The target was a putative esterase from Dietzia timorensis.

Target sequence: MDDRVRQEFLEMTKNTENLGSTLGFEYVEAGPDSVVIDVPVTAKLHQPVGIVHGGVYAAIAEEVASVAGQTWLGDRGNVVGVNNNTDFLRSVSEGTLRAVGTPIHRGRSQQLWRVEISDASGRVLATSQVRLANLTPKA

Starting antibody Fv, numbered sequentially along each chain: VH: QVQLVQSGAEVKKPGASVKVSCKASGYTFMNHYIHWVRQAPGQGLEWMGWINGQFFFSNFAQIFQGRVTLTRDTSISTAYMDLNRLKSDDTAVYYCARRPGLLDLPEDDGDTVWGAGTTVTVSS VL: DIQMTQSPSSLSASVGDRVTITCQASQDIDDWVNWYQQQPGKAPKLLIYDRSHLLTGVPSRFSGSGSGTDFTFTISSLQPEDIGTYYCQQLYPEGTFGGGTKLEIK

Predicted structure:
Amino acid sequence: MDDRVRQEFLEMTKNTENLGSTLGFEYVEAGPDSVVIDVPVTAKLHQPVGIVHGGVYAAIAEEVASVAGQTWLGDRGNVVGVNNNTDFLRSVSEGTLRAVGTPIHRGRSQQLWRVEISDASGRVLATSQVRLANLTPKA
Amino acid sequence: QVQLVQSGAEVKKPGASVKVSCKASGYTFMNHYIHWVRQAPGQGLEWMGWINGQFFFSNFAQIFQGRVTLTRDTSISTAYMDLNRLKSDDTAVYYCARRPGLLDLPEDDGDTVWGAGTTVTVSS
Amino acid sequence: DIQMTQSPSSLSASVGDRVTITCQASQDIDDWVNWYQQQPGKAPKLLIYDRSHLLTGVPSRFSGSGSGTDFTFTISSLQPEDIGTYYCQQLYPEGTFGGGTKLEIK
């Protein structure tokens, strides 16, 4: 992936009010077979006792899967989220989260993506399966 | 009416780079993908890749990996194709195309819109 | 990348003839194949998307069928204006084209 393309995407997301820009999602890689984002941990991501809120992991997983699925589907349709199952395995309070989305299944009507979220040392903090529906033209 | 206006013809030497622009009008640029397709003289169509109008995500034909970069500037509704390390067999007409969207958008007439093409000649 | 093997590479037929062009994908691509017509000196024109759906304004003599790896494009009764080169394209999710079929009318 060209670094200029990645930087332009980061600029666009910062100029548009949305959950990703609010939570600080930074794209590292985005293609039809993989999406990788980094999310720097700041105090706004904490739950009240100072660890990253579980909902943050679910939001990251939803973003990663939706972008990956839309990239794979291309102009054949639009993806919408249907289910997000996120398991929280380990807590952190600082550092940078890395989320990696990879496909489990990609078909005409639905997709299933695996998202793993890790810390800088590679420990898995959360794992998700996200199901998408493909809104495509009917015959 | 939907239009894609491409930059003018280019003559390049082997090893150089070329950047072809594709300015879109008549539709919401961010709602569609732009495909890049080339056609060498007397040859068939060769798909190069596509880029999302809303996001900078792209997919490329494997033979162009590492040589092609697709970008866009949403503020001027323009897509770009950069091809580096040019070889004589890169001589072709380079098209941008927007295919019909799958959303029922008012500006979508159901047809693929092609630019007029940009001739790139690579010769020593 | 998924390869699309298109045959025949050229074809000569008379007005009124049934014309058949085939494409074979190197792997299962479901229904995600488009068919284009290109006349000399012009950009390609989409005729059929998603295997069998005719674009608005395309005559009903054009049709597409098949599934998986084997796809067929048919002109039921050839007309003089149908000359040109025809291409299949896979969209799973790439955009690889077949080699083309040049159609000439006697």
């Amino acid at each position: 992936m060209d670094d200029r393309v990645r930087q332009e995407f980061l600029e666009m997301t910062k100029n548009t009010e949305n959950l990703g820009s609010t939570l600080g999602f930074e794209y590292v890689e985005a293609g039809p077979d993989s999406v990788v984002i980094d999310v720097p941990v700041t105090a706004k991501l904490h739950q009240p006792v100072g660890i990253v809120h579980g909902g943050v992991y679910a939001a990251i997983a939803e973003e990663v899967a939706s972008v990956a699925g839309q990239t794979w589907l291309g102009d054949r349709g639009n993806v919408v989220g249907v289910n997000n199952n996120t398991d929280f395995l380990r807590s952190v309070s600082e550092g940078t989260l890395r989320a990696v989305g990879t496909p489990i299944h990609r078909g005409r009507s639905q997709q299933l993506w695996r998202v793993e979220i890790s810390d800088a040392s590679g420990r898995v903090l959360a794992t998700s399966q996200v199901r998408l529906a493909n809104l495509t033209p009917k015959a | 009416q939907v239009q894609l206006v491409q930059s003018g013809a280019e003559v390049k030497k082997p090893g150089a780079s070329v950047k072809v622009s594709c300015k879109a009008s008549g539709y919401t640029f961010m709602n569609h993908y732009i495909h890049w397709v080339r056609q060498a003289p007397g040859q068939g169509l060769e798909w190069m890749g596509w880029i999302n109008g809303q996001f900078f995500f792209s997919n490329f034909a494997q033979i162009f990996q590492g040589r092609v970069t697709l970008t866009r500037d949403t503020s001027i509704s323009t897509a770009y194709m950069d091809l580096n390390r040019l070889k004589s067999d890169d001589t072709a007409v380079y098209y941008c195309a927007r295919r019909p969207g799958l959303l029922d958008l008012p500006e979508d007439d159901g047809d693929t819109v092609w630019g007029a093409g940009t001739t790139v000649t690579v010769s020593s | 990348d998924i390869q699309m093997t298109q045959s025949p590479s050229s074809l000569s037929a008379s007005v009124g003839d049934r014309v058949t062009i085939t494409c074979q994908a190197s792997q299962d691509i479901d229904d995600w194949v488009n068919w284009y017509q290109q006349q000399p000196g012009k950009a390609p024109k989409l005729l059929i998307y998603d295997r069998s759906h005719l674009l608005t304004g395309v005559p009903s003599r054009f049709s597409g069928s098949g599934s998986g790896t084997d796809f067929t494009f048919t002109i039921s009764s050839l007309q003089p204006e149908d000359i040109g080169t025809y291409y299949c394209q896979q969209l799973y999710p790439e955009g690889t084209f077949g080699g083309g079929t040049k159609l000439e009318i006697k």

All structures and binding effects were computed, not measured.

## Trial 1

In CDR-H2, heavy-chain phenylalanine 55 was changed to alanine and phenylalanine 56 to methionine. The starting design had no reliable pose, so their contacts were unknown. The pair was predicted to weaken binding. The variant could not be placed either, leaving the loss unexplained.

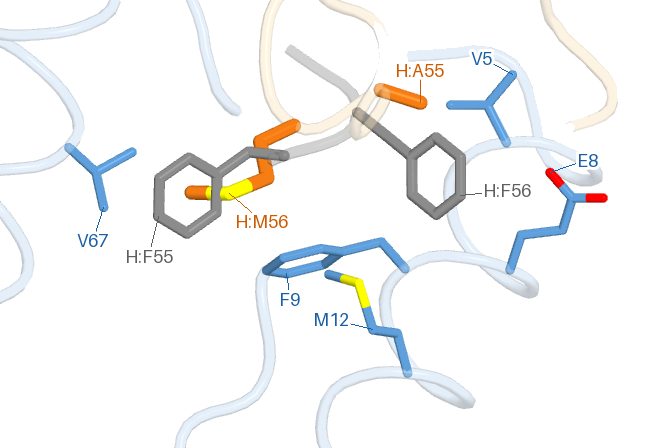
Heavy-chain alanine 55 and methionine 56 near the target's Phe9, Met12 and Val67, with old side chains gray, new ones orange and target residues blue. These views use one predicted model apiece and draw its polar contacts as dashes; a bond that most other predictions lack is treated as absent in the text.

## Trial 2

Again from the start, light-chain serine 52 became aspartate and histidine 53 tryptophan in CDR-L2, and tyrosine 92 became histidine in CDR-L3. These changes were predicted to strengthen binding, giving the best design so far. A defined pose emerged: Asp52 formed a salt bridge with the target's Lys138, Trp53 lay against that lysine, and His92 met the target's Trp72. Pairing the lysine's charge while covering its hydrocarbon stem plausibly helped, though no change was tested alone.

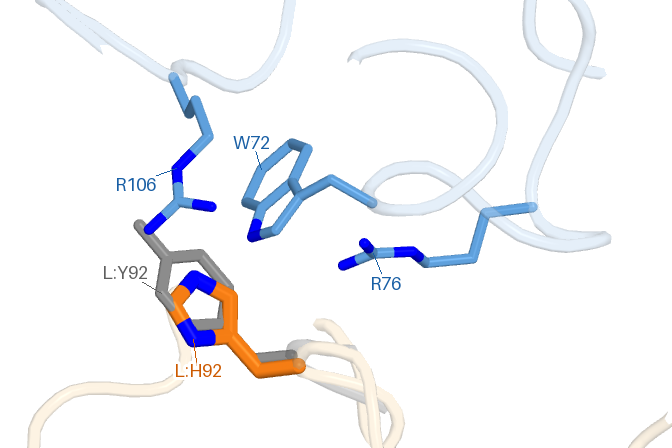
Light-chain tyrosine 92 to histidine, beside the target's Trp72, Arg76 and Arg106.

## Trial 3

In CDR-L1, light-chain aspartate 30 became lysine, aspartate 31 isoleucine and tryptophan 32 tyrosine. Asp30 had grazed the target's Arg108, Asp31 had salt-bridged it, and Trp32 had rested against the target's Trp72, Arg76 and Arg108. Binding was predicted to weaken sharply, and the pose became uncertain. Added positive charge and a smaller ring probably suited this arginine-rich patch poorly.

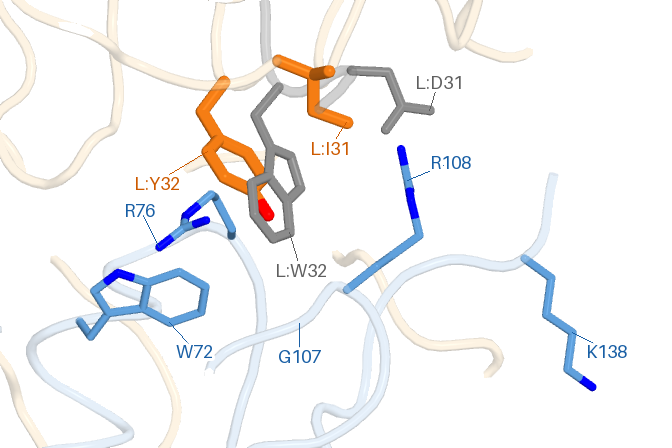
Light-chain isoleucine 31 and tyrosine 32, near the target's Trp72, Arg76 and Arg108.

## Trial 4

Heavy-chain tyrosine 33 (CDR-H1) became leucine, heavy-chain phenylalanine 56 aspartate, and light-chain tyrosine 49 (framework) leucine. On the target, Tyr33 had hydrogen-bonded to Gln70's backbone and covered Gly74 and Asp75; Phe56 had touched Phe9 and Met12, and Tyr49 Pro137. The combination was predicted to weaken binding greatly. No dependable pose remained, perhaps because a hydrogen bond was removed and a charge faced a greasy helix.

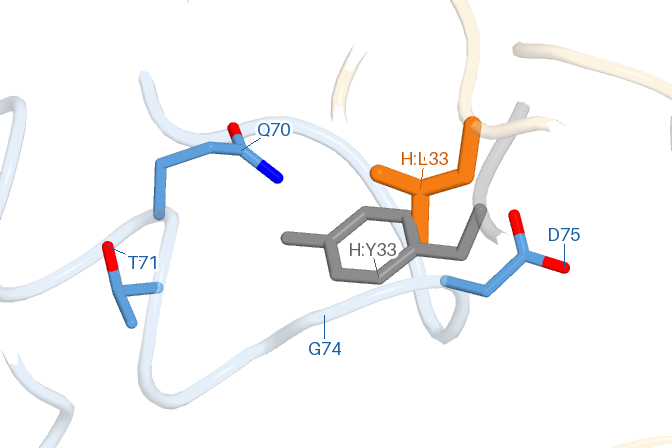
Heavy-chain tyrosine 33 to leucine, by the target's Gln70, Gly74 and Asp75.

## Trial 5

Heavy-chain phenylalanine 55, against the target's Val67 and Gln70, became leucine. Light-chain tryptophan 53, on the target's Lys138, became threonine, and histidine 92, on its Trp72, reverted to tyrosine. Together they were predicted to weaken binding. The pose was unresolved; losing two broad rings may have cost too much packing.

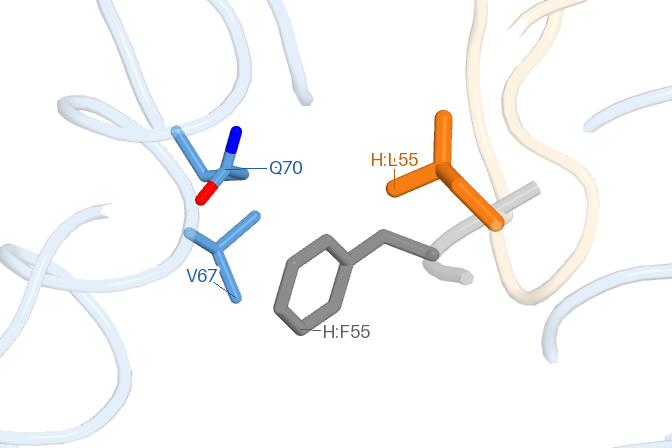
Heavy-chain phenylalanine 55 to leucine, beside the target's Val67 and Gln70.

## Trial 6

Heavy-chain tyrosine 33 became serine and light-chain aspartate 31 glutamate, altering the partners of the target's Gln70 and Arg108, respectively. The prediction was much weaker binding, with no trustworthy pose. Serine presumably lacked tyrosine's reach, while glutamate kept the charge but may have fitted poorly.

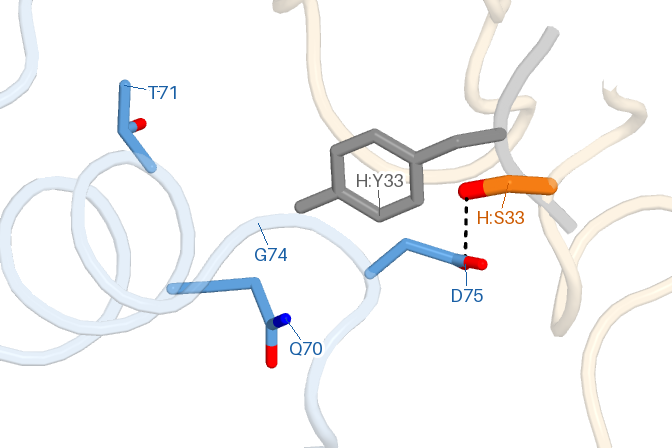
Heavy-chain tyrosine 33 to serine, near the target's Gln70, Gly74 and Asp75.

## Trial 7

Heavy-chain tyrosine 33 became tryptophan, light-chain tyrosine 49 alanine and light-chain leucine 91 tyrosine. They had contacted the target's Gln70–Asp75 stretch, Pro137 and Arg76, respectively. The set was predicted to weaken binding. Tyr91 added a hydrogen bond to the target's Asp75, but Trp33 packed without one, Ala49 made no lasting contact, and light-chain Asp50 lost its salt bridge to the target's Lys138. The losses apparently outweighed the gain.

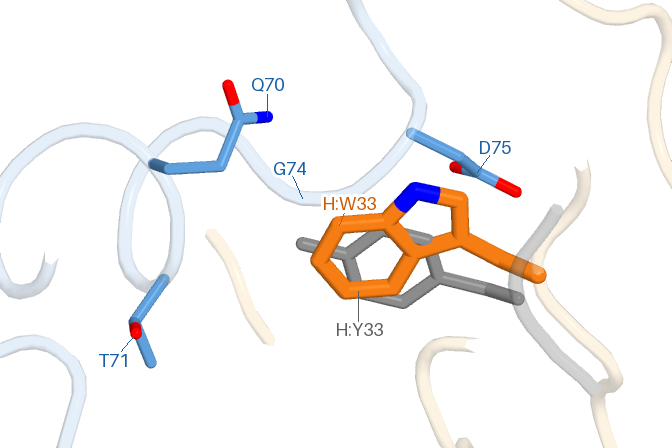
Heavy-chain tyrosine 33 to tryptophan, with the target's Gln70, Gly74 and Asp75.

## Trial 8

Heavy-chain arginine 99 (CDR-H3), salt-bridged to the target's Asp75, became histidine. Light-chain aspartate 50, bridging the target's Arg108 and Lys138, became glutamate, and histidine 92, on its Trp72, became aspartate. These changes were predicted to weaken binding severely. The pose was undetermined; shorter, mostly neutral histidine probably replaced arginine poorly, and glutamate may have misplaced its charge.

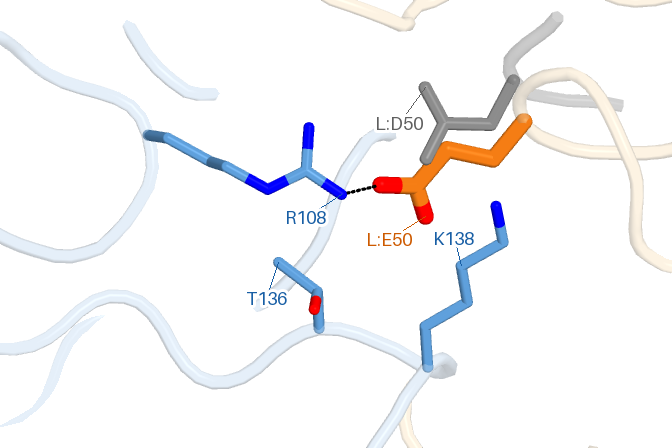
Light-chain aspartate 50 to glutamate, near the target's Arg108, Thr136 and Lys138.

## Trial 9

Heavy-chain tyrosine 33 became tryptophan, heavy-chain arginine 99 isoleucine and light-chain aspartate 50 glycine. The first two had met the target's Asp75, the third its Arg108 and Lys138. Predicted binding weakened greatly and no clear pose survived, plausibly because these charged target residues lost complementary partners.

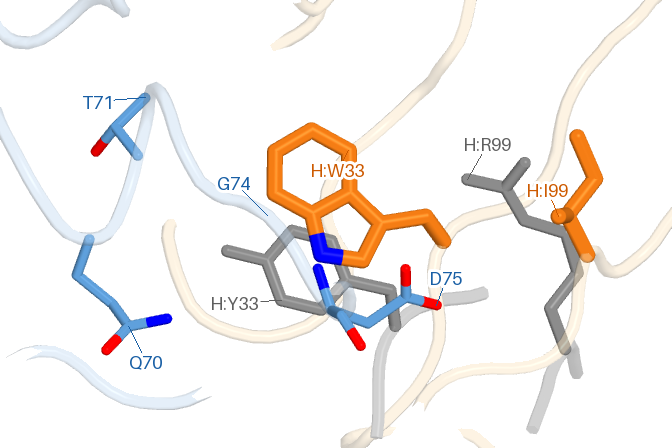
Heavy-chain tryptophan 33 and isoleucine 99, by the target's Gln70, Gly74 and Asp75.

## Trial 10

Heavy-chain arginine 99 became alanine, light-chain tyrosine 49 valine and light-chain proline 93 alanine. On the target, Arg99 had paired with Asp75, Tyr49 had touched Pro137, and Pro93 had met Pro32 and Trp72. This was predicted to weaken binding substantially, leaving no reliable pose. Each side chain shrank, and removing proline may also have loosened CDR-L3.

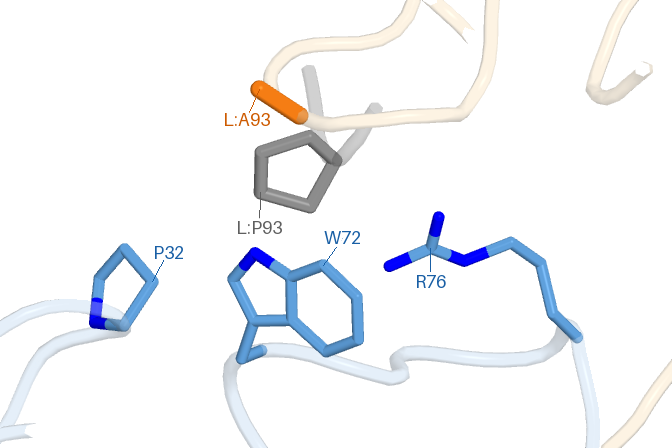
Light-chain proline 93 to alanine, overlaid on the earlier pose with the target's Pro32, Trp72 and Arg76.

## Trial 11

Heavy-chain glutamine 54, without a stable target contact, became lysine. Light-chain aspartate 31, salt-bridged to the target's Arg108, became glycine. The pair was predicted to strengthen binding greatly and became the best design so far.

Lys54 only brushed the target's Met12, and Gly31 its Arg108, but the pose shifted. Light-chain Asp30 gained a backbone hydrogen bond to that arginine, heavy-chain Trp50 reached the target's Gly74, and heavy-chain Tyr33 now bonded to the side chain of its Gln70. Glycine may have let the loop settle where isoleucine and glutamate could not, though Lys54 could also have contributed.

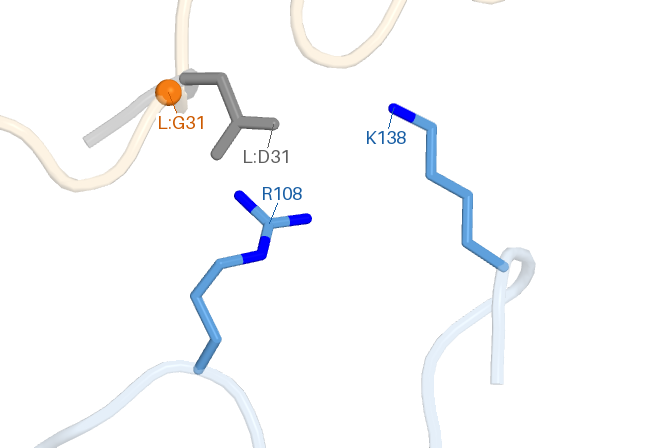
Light-chain aspartate 31 to glycine, beside the target's Arg108 and Lys138.

## Trial 12

Heavy-chain serine 58, skimming the target's Ala30 and Thr71, became leucine, and leucine 105, with no regular target contact, became serine. Predicted binding was essentially unchanged, and neither change was kept. Leu58 only grazed the target's Thr71 and Ser105 stayed free, consistent with little effect.

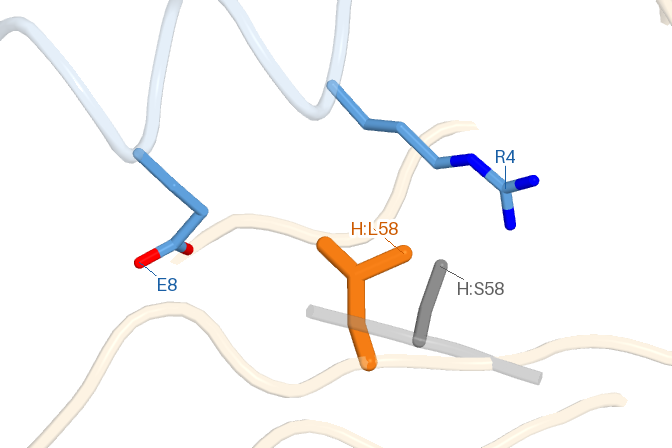
Heavy-chain leucine 58 in place of serine, with the target's Arg4 and Glu8.

## Trial 13

Heavy-chain phenylalanine 57 became leucine, heavy-chain leucine 102 phenylalanine and light-chain histidine 92 tryptophan. On the target, Phe57 had nestled among Phe9, Tyr27, Ala30 and Val67; Leu102 had touched Pro137, and His92 Trp72. The trio was predicted to weaken binding. Trp92 kept its partner, but Leu57 traded the target's Tyr27 and Val67 for Val5, and Phe102 left its Pro137, suggesting poorer packing.

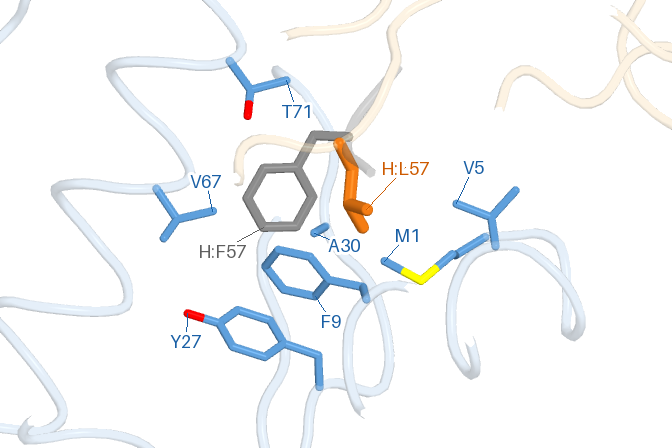
Heavy-chain phenylalanine 57 to leucine, among the target's Phe9, Tyr27, Ala30 and Val67.

## Trial 14

Heavy-chain phenylalanine 56, against the target's Glu8, Phe9 and Met12, became alanine, and leucine 102, on its Pro137, became phenylalanine. Light-chain aspartate 52, paired with the target's Lys138, became threonine. Binding was predicted to weaken markedly. Phe102 held its contact, but Ala56 scarcely reached the target's Met12 and Thr52 disengaged. Lost helix packing and lost charge pairing were the likely costs.

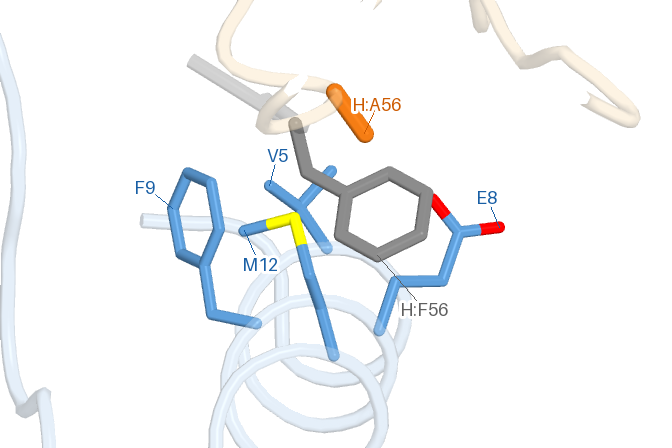
Heavy-chain phenylalanine 56 to alanine, facing the target's Glu8, Phe9 and Met12.

## Trial 15

Heavy-chain phenylalanine 57 and serine 58 both became leucine, and threonine 112 became serine. Phe57 had occupied the hydrophobic patch around the target's Phe9, Ser58 had skimmed its Ala30 and Thr71, and Thr112 had lacked a steady partner. These changes were predicted to strengthen binding, making this the best design so far.

In a shifted pose, Leu57 met the target's Phe9 and Gln70, Leu58 its Arg4 and Arg6, and heavy-chain Phe55 its Gln70 and Asn78. Ser112 remained uninvolved. Neither leucine had brought a gain in its earlier combination, so they may have worked together to reseat CDR-H2.

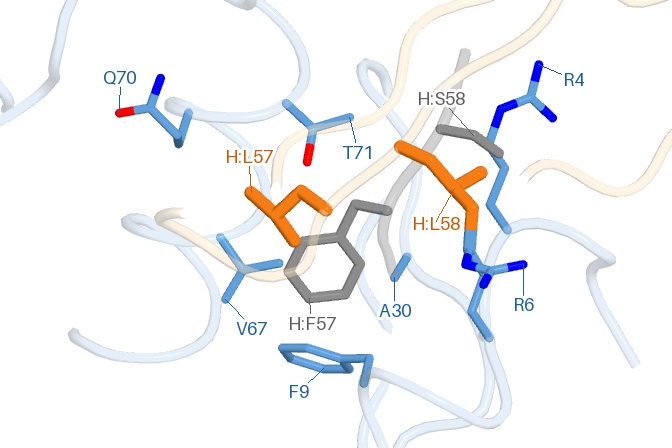
Heavy-chain leucines 57 and 58, near the target's Arg4, Arg6, Phe9 and Gln70.

## Trial 16

Heavy-chain phenylalanine 56 became tryptophan, leucine 57 asparagine and leucine 103 valine. On the target, they had touched Glu8 and Met12; Phe9 and Gln70; and Gly77, Thr136 and Pro137, respectively. The changes were predicted to weaken binding. The pose moved: Trp56 covered the target's Phe9 and Met12, Asn57 lay on its Thr71, and Val103 lost contact. Heavy-chain Arg99 regained a salt bridge to the target's Asp75, apparently too little to offset the lost leucine packing.

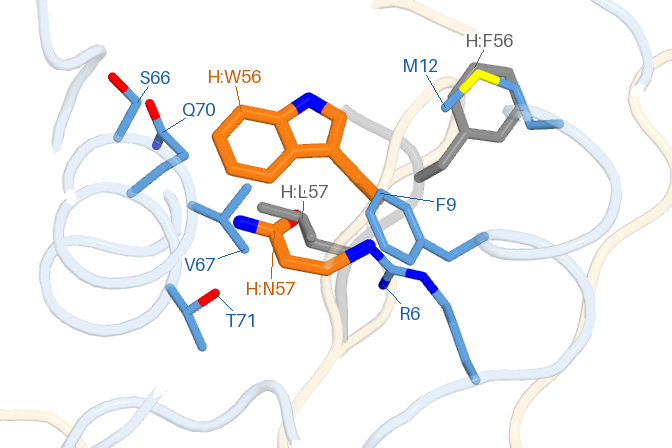
Heavy-chain tryptophan 56 and asparagine 57, near the target's Phe9, Met12, Gln70 and Thr71.

## Trial 17

Heavy-chain tyrosine 33, hydrogen-bonded to the target's Gln70 and Gly74, became serine, and leucine 103, against its Gly77, Thr136 and Pro137, became phenylalanine. The pair was predicted to weaken binding. Ser33 bonded to the target's Asp75 instead, and Phe103 moved onto its Gly77, Asn78 and Leu135. These contacts probably could not replace tyrosine's combined bonding and packing.

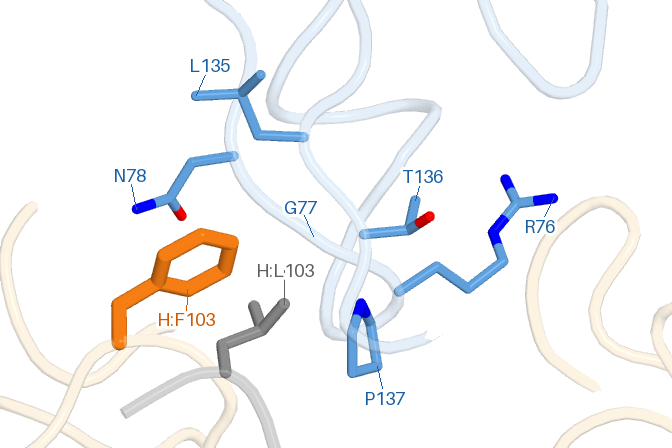
Heavy-chain leucine 103 to phenylalanine, among the target's Gly77, Asn78, Leu135 and Pro137.

## What the predictions favored

The best design overall combined the changes of trials 2, 11 and 15. It had a confidently modelled interface and was predicted to bind far more strongly than the start.

Its sequence: VH: QVQLVQSGAEVKKPGASVKVSCKASGYTFMNHYIHWVRQAPGQGLEWMGWINGKFFLLNFAQIFQGRVTLTRDTSISTAYMDLNRLKSDDTAVYYCARRPGLLDLPEDDGDSVWGAGTTVTVSS VL: DIQMTQSPSSLSASVGDRVTITCQASQDIDGWVNWYQQQPGKAPKLLIYDRDWLLTGVPSRFSGSGSGTDFTFTISSLQPEDIGTYYCQQLHPEGTFGGGTKLEIK

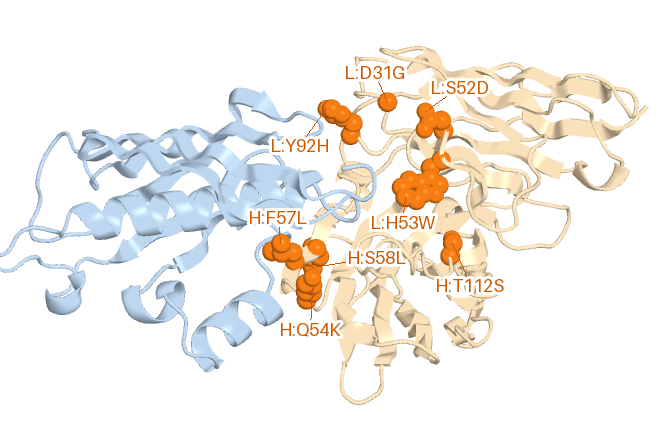
The final complex, with target pale blue, binder pale orange and side chains differing from the start as orange spheres.

Because changes came in groups, individual preferences remained inferences. Around the target's Gln70, Gly74 and Asp75, the predictions favored a hydrogen-bonding ring at heavy-chain Tyr33, supported by His35, Trp50 and Arg99. The target's helices and N-terminal arginines suited nonpolar side chains: heavy-chain Phe55, Phe56, Leu57 and Leu58. Heavy-chain Leu102 and Leu103 covered the target's Pro137.

The target's basic Arg108 and Lys138 favored short acids at light-chain Asp50 and Asp52, flanked by Trp32 and Trp53, with glycine at light-chain position 31. Light-chain Leu91 held the target's Arg76, and His92 and Pro93 its Trp72.

The predictions argued against replacing heavy-chain Tyr33 or Arg99, putting small or charged residues at heavy-chain position 56, altering the CDR-L2 aspartates, or bringing more positive charge toward the target's Arg108.